# Designing a minibinder for nicotinamide-nucleotide adenylyltransferase

The binder covers an exposed strand near the end of the target chain and an adjoining patch of loops and helices, where aromatic rings lie among charged and polar side chains. The target is nicotinamide-nucleotide adenylyltransferase from TACK group archaea. All structures and binding outcomes here are computer predictions, not measurements.

Target sequence: MDSDLSIGNIRRAVLIGRFQPFHLGHLSAVKEILSEFDEAIIVIGSSQFSHTFDNPFTAGERIEMIRLALAEDGQDLSRIITVTIPDIGEHPLWVARLKSMCPRFDVAYSNNPFVRLLLEEQNVKTREAQLYAREELNATKIRTLMAEGGDWRRYVPKSVGDYIEIIGGVDRVRIARGSATSVLLR

Starting binder, 65 residues: SDEDVEYEILIQPAIDDDGKTYMSIMVLKTTRKGDKVDIEEVLDIIVKPEELAKAVELIIRELQQ

Predicted starting complex, target first:
């Protein structure tokens, strides 16, 4: 029972993702949250992995991207809480871990229906981020463009693009993609 | 139809922040229709190499019966 938690409490929403990298759809989702809530908790999943094609950036690098993008957008960073959660292989334990690692929150945002199902089963209220869902933009496409020399920068905040180039991230993604064993099926 | 669909399986080692080794397995679906390219991540799993090896061994054993 949490009857006393509503008195003077800050309203918070969680945004769950891998942020590999943080892109304009993610930024739009955070801004949507901040338009309704006092604080946003950004939960970074798969935090233990880096330097692969699916997870090229470290958790620390992803935190940096988030902070640079939000500062560039003029957001008050004191309203942002970042939490990292490593992958665990047990679905029921994932929501318990989320609740354990995060300060109290009122709503969780995810555009992954399986993630929303897991959350709802544990009585966590969920929403989709509407502006994020409008675009055919996804992190996998951005990473593919990086690896192929395409125009990936138009899909990320300028500060994130600059940061990725400074840390040698395009080469990291290209090398990670090229070092994978690839089997084409048609 | 004017639509070309490709599936690509990508497999590579993934090392966690404690130095433990896993296998990353992705399946990418690329759909090409005219100038439009859509890339969808159909599967992205990270598994322990020994568990994958055990699963393969069991499958091979069953096929030999």

The binder's first strand pairs with the target strand, joining the backbones of binder Y7, I9 and I11 to target L185, V183 and T181. Its second and third strands reach the loops around target F49 and D54.

Every edit is to the binder. Each trial is compared with the current lead, initially the starting design, and its edits carry forward only if it scores above that lead.

## Trial 1: L10N

L10N scores far below the current lead. Leucine packs against target F53, R177, A180 and S182, whereas asparagine retains only A180. Neighboring binder residues also lose contacts with the target strand. A polar amide is probably a poor filling for a site lined by a ring, a methyl group and an arginine's hydrocarbon stem.

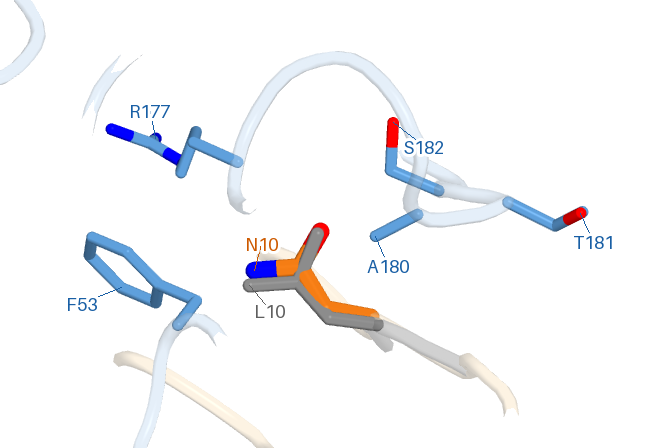
L10N beside target F53, R177, A180 and S182, with the old side chain in gray, the new one in orange and target residues in blue. The close-ups each come from a single predicted structure, whose polar contacts are dashed; some don't hold up in repeat predictions, and the text doesn't count them.

## Trial 2: M26S and V37A

With M26S and V37A, predicted affinity decreases. Serine trades methionine's packing on target F53 and D54 for a hydrogen bond to D54, and binder E41 loses its hydrogen bond to target T140. Position 37 only grazes target K141 either way. Position 26 is the likelier cause, but the edits are not separated.

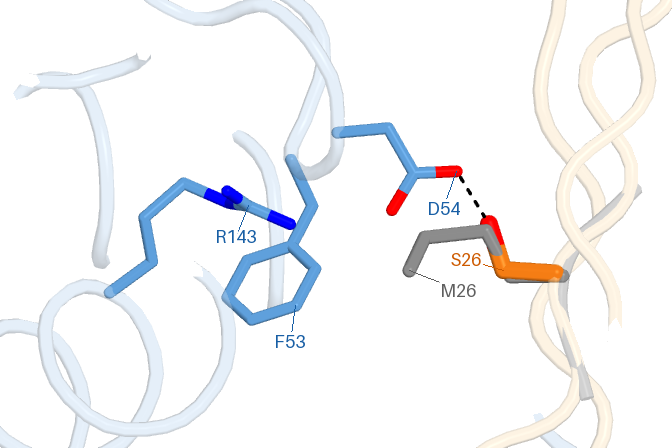
M26S with target F53, D54 and R143.

## Trial 3: M26Q

M26Q leaves predicted affinity about the same. Glutamine, close to methionine in length, still packs on target D54 but loses F53. Binder E41 again loses its bond to target T140. In this design, neither loss carries a clear cost.

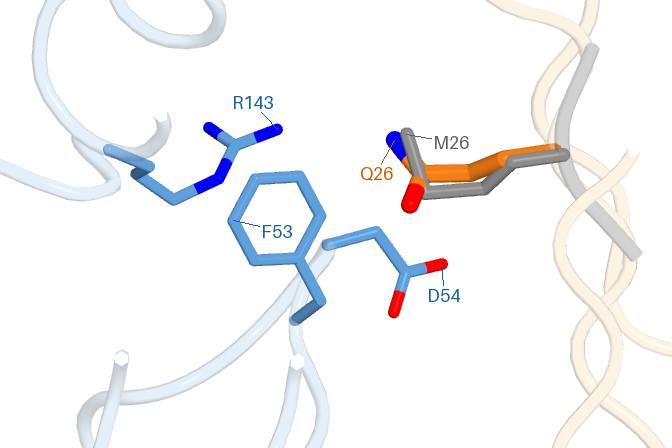
M26Q with target F53, D54 and R143.

## Trial 4: D16S and I46Y

Together, D16S and I46Y are predicted to stabilize the complex, giving a new current lead. Tyrosine keeps isoleucine's contact with target F49, adds packing on D54, and hydrogen-bonds to T52, D54 and N55. A ring tipped with a hydroxyl plausibly suits this mixed aromatic and polar patch. Serine at 16 removes a charge and keeps target F49 while losing Q48. Either edit, or both, could supply the gain.

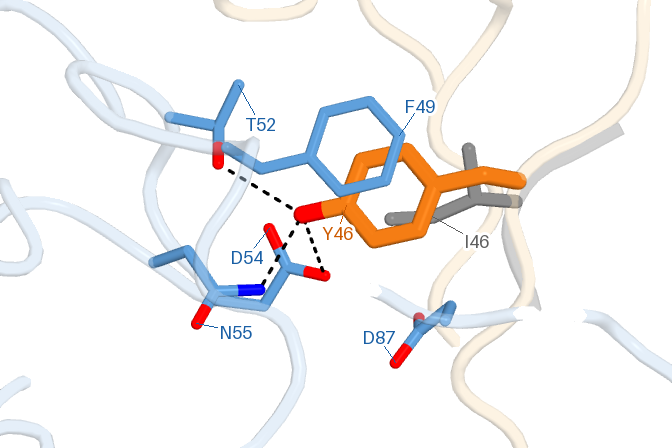
I46Y with target F49, T52, D54 and N55.

## Trial 5: V37P and K54A

The pair V37P and K54A scores level with the current lead. Proline gives up valine's faint contact with target K141, and binder position 54, on the helix, has no stable target contact before or after. Both positions seem peripheral.

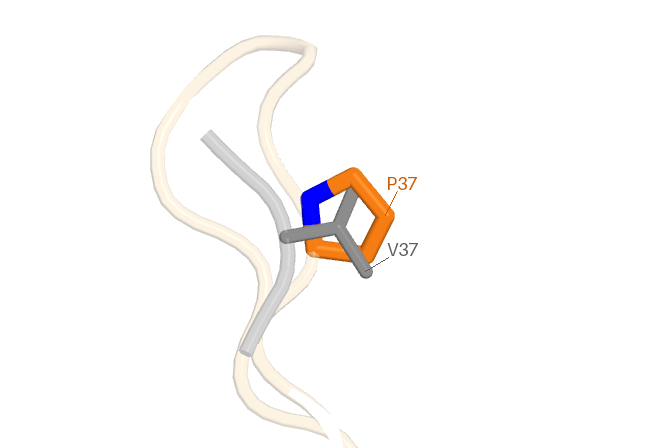
V37P, with no target residue near enough to draw.

## Trial 6: D17N

For D17N, predicted affinity is essentially unchanged. Both residues pack on target Q48 and form a backbone hydrogen bond with it. That bond needs no side-chain charge, which may explain the tolerance.

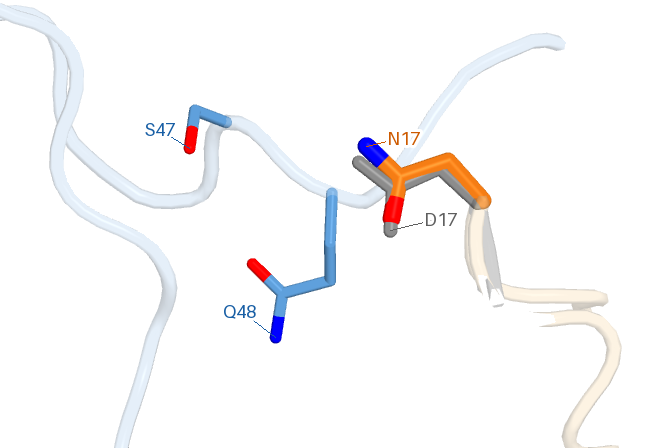
D17N with target S47 and Q48.

## Trial 7: Q12T

Q12T is predicted to destabilize the complex. Glutamine packs on target T52 and A180 and hydrogen-bonds to the backbones of F53 and A176. Threonine merely brushes T52 and A180, and binder A14 loses contact with target F49. Though polar, threonine appears too short to bridge these parts of the target.

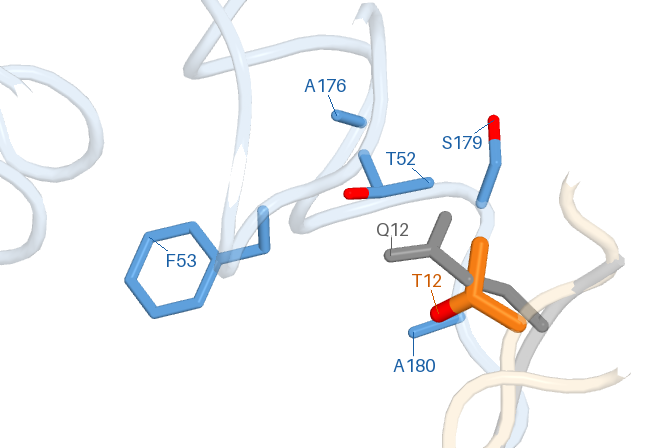
Q12T with target T52, F53, A176 and A180.

## Trial 8: E8M

With E8M, predicted affinity increases, and this design becomes the current lead. Glutamate's salt bridge to target R177 and hydrogen bond to S182 disappear, while methionine packs on S182 and L184. Binder E6 gains packing on target L184, and binder L63 on L185, although binder Y7 and I9 lose theirs on L185. Exposed salt bridges compete with water, so nonpolar packing may be worth more here.

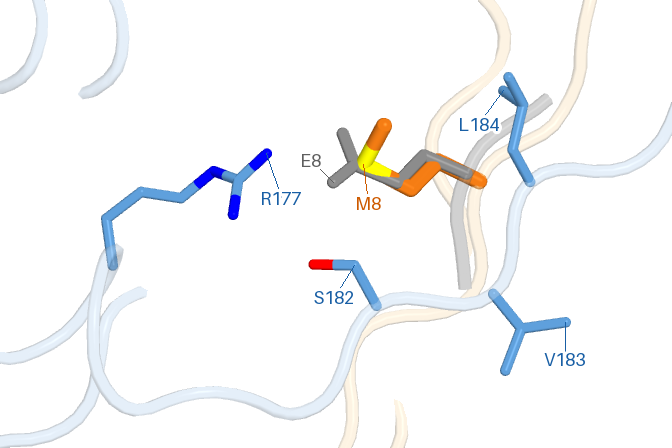
E8M with target R177, S182 and L184.

## Trial 9: D44S

D44S makes little difference to predicted affinity. Aspartate forms a salt bridge with target R18 but sits close to the like-charged target D54. Serine hydrogen-bonds to both, so the lost attraction and the relieved repulsion may cancel.

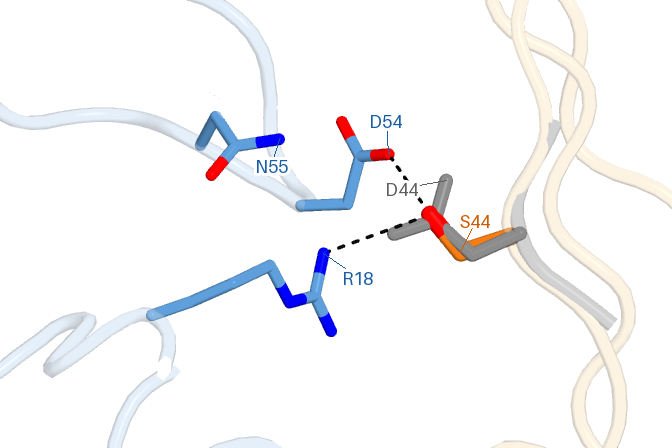
D44S with target R18, D54 and N55.

## Trial 10: V5I

After V5I, predicted affinity holds steady. Valine only just reaches target R186, and isoleucine makes no lasting contact, so the extra carbon seems to find nothing to pack against.

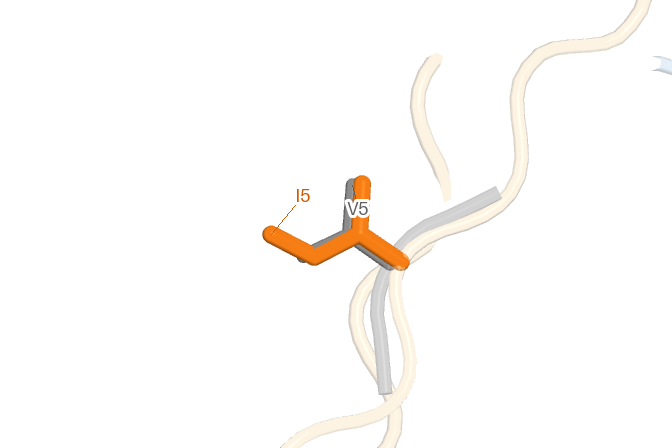
V5I, with no target residue within drawing range.

## Trial 11: M26Q

Applied to the current lead, M26Q scores below it. As in trial 3, glutamine keeps target D54 and loses F53, and binder E41 loses its bond to target T140. This time binder L10 also loses target R177 and binder L63 loses target L185, despite some gains at binder I9 and Y46. An edit's cost can evidently depend on the rest of the design.

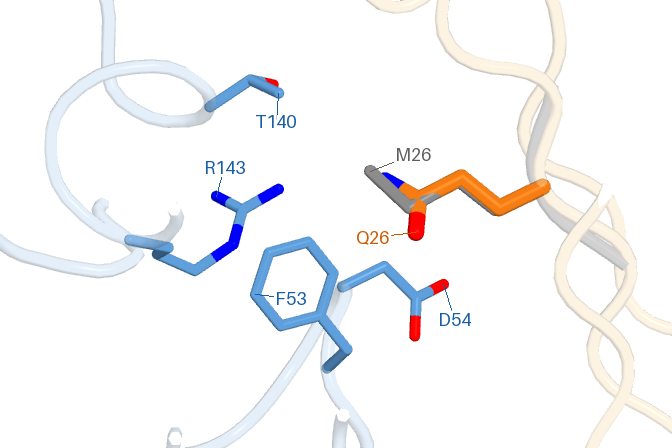
M26Q with target F53, D54, T140 and R143.

## Trial 12: Y7F

Y7F scores about the same as the current lead. Both residues hydrogen-bond to target L185 through the backbone, so the tyrosine hydroxyl appears dispensable.

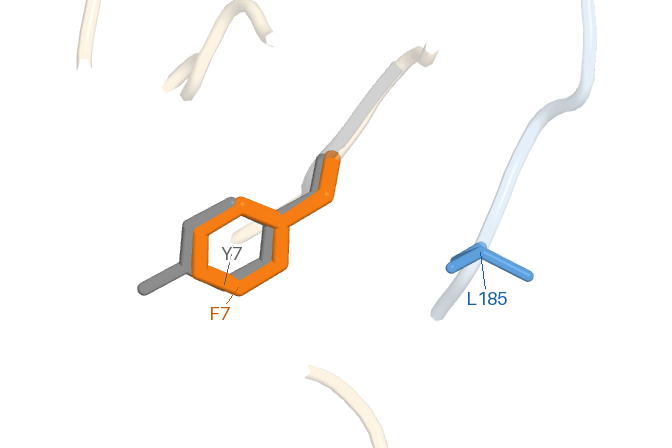
Y7F with target L185.

## Trial 13: S16D and M26Q

When S16D accompanies M26Q, predicted affinity is much lower. Glutamine repeats the contact changes of trial 11, while aspartate keeps target F49 and regains Q48. The drop exceeds that of M26Q alone, suggesting that serine is preferable at 16, at least alongside Q26. The contacts do not explain why.

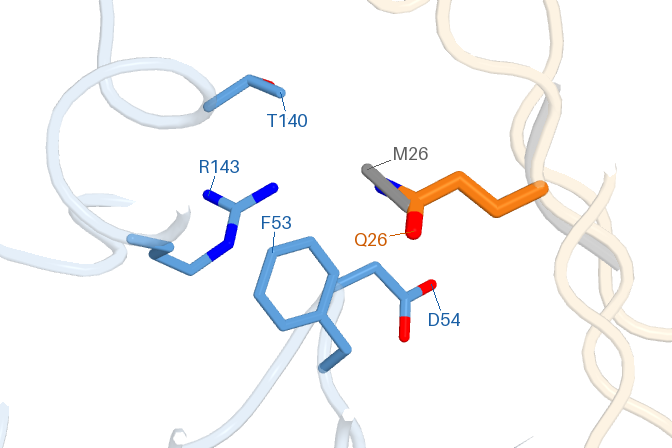
M26Q beside target F53, D54, T140 and R143.

## Trial 14: Y22F

Predicted affinity barely moves with Y22F. Either ring packs on target F49, suggesting that the hydroxyl adds little to this contact.

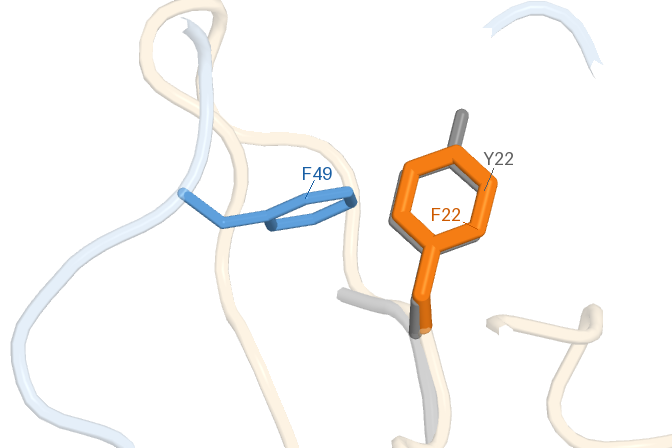
Y22F with target F49.

## Trial 15: V47A

V47A scores on a par with the current lead. Neither side chain makes a persistent target contact, consistent with a position that does little for the interface.

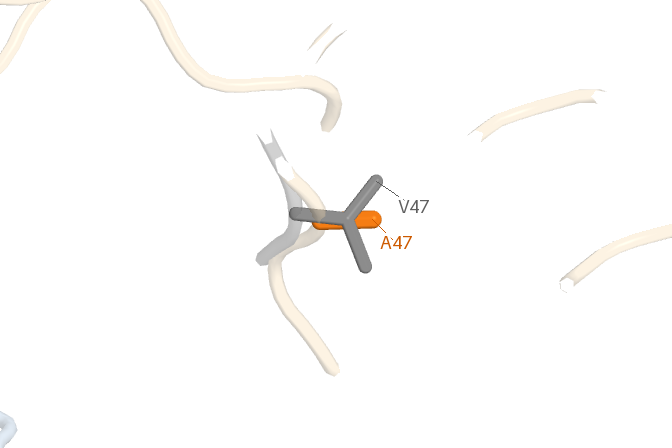
V47A, with no target residue close enough to show.

## Trial 16: M8E and K36N

Combining M8E and K36N lowers predicted affinity. Glutamate restores the salt bridge to target R177 and the hydrogen bond to S182, but binder L63 loses target L185. Position 36 has no stable target contact in either form. Since trial 8 isolates the opposite change at position 8, losing methionine is the probable cause.

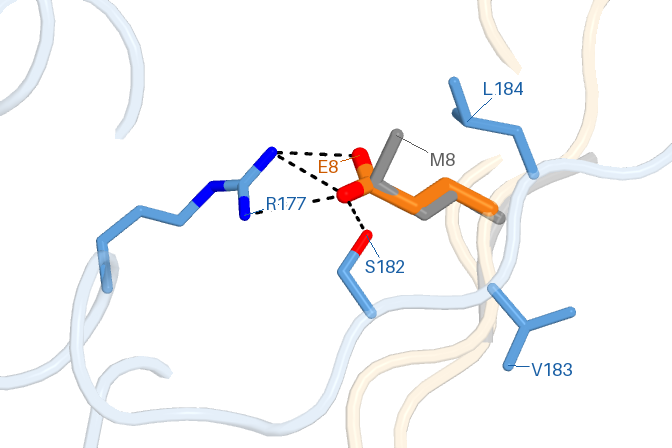
M8E with target R177, S182 and L184.

## Trial 17: Q12G and P13Q

Q12G with P13Q is predicted to destabilize the complex. Glycine loses glutamine's packing and its bonds to the backbones of target F53 and A176, while position 13 still only skims target T52. Binder L10 also loses target A180, and binder S24 its bond to target D54. The result agrees with trial 7, though P13Q may contribute.

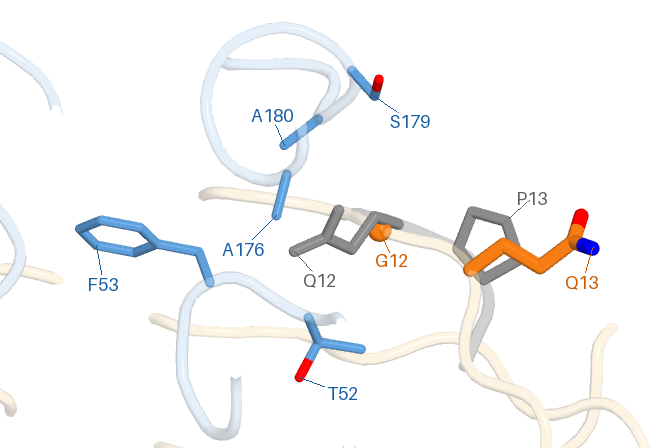
Q12G and P13Q with target T52, F53, A176 and A180.

## Trial 18: I60V

I60V brings no clear change in predicted affinity. Isoleucine packs on target L185 from the binder's helix, and the shorter valine loses that contact, which therefore seems minor.

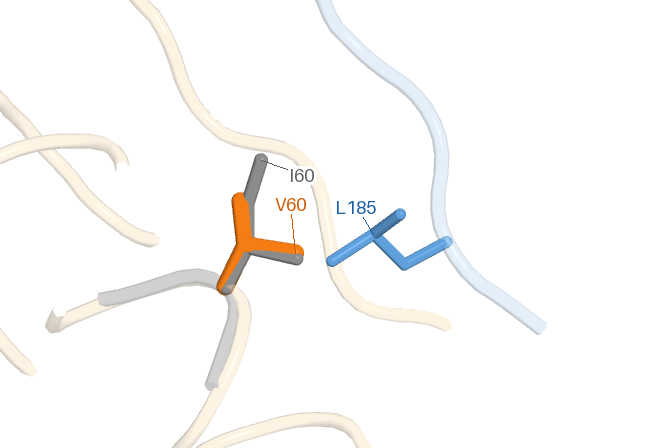
I60V with target L185.

## The final design

The best design comes from trial 8 and carries E8M, D16S and I46Y. Its predicted affinity is far higher than the starting design's, and its interface is modelled with confidence.

Final binder: SDEDVEYMILIQPAISDDGKTYMSIMVLKTTRKGDKVDIEEVLDIYVKPEELAKAVELIIRELQQ

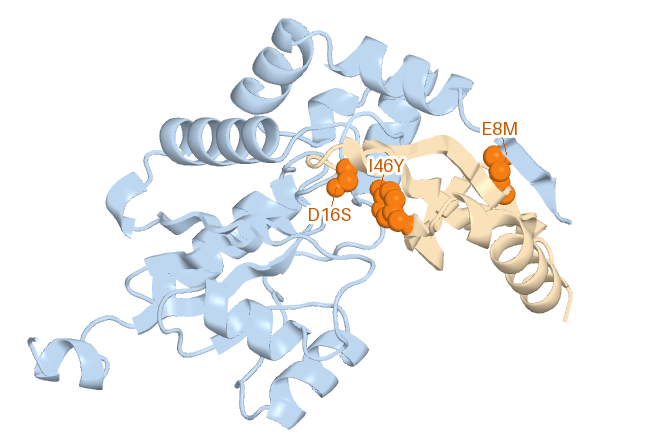
The final complex, with the target in pale blue, the binder in pale orange and side chains that differ from the start as orange spheres.

## What this target wants from a binder

The predictions favor a binder strand paired with target T181 to L185 and carrying well-fitted side chains. Binder position 8 prefers methionine against target S182 and L184, and position 10 prefers leucine between target F53, R177 and A180. Position 12 favors a long polar side chain, glutamine, that reaches the backbones of target F53 and A176.

Over the loops, the favored design has methionine at 26 against target F53 and D54, and an aromatic ring at 22 against target F49. It combines serine at 16 with tyrosine at 46, which packs on target F49 and bonds to D54 and N55, though the tyrosine is never tested alone. Binder E41 forms salt bridges with target R18 and R143, but its importance is untested.

The predictions argue against asparagine at 10, short side chains at 12, glutamate at 8 and, in the final design, glutamine at 26, especially with aspartate at 16. The substitutions tried at 5, 7, 17, 22, 44, 47 and 60 change little, as does the pair V37P and K54A.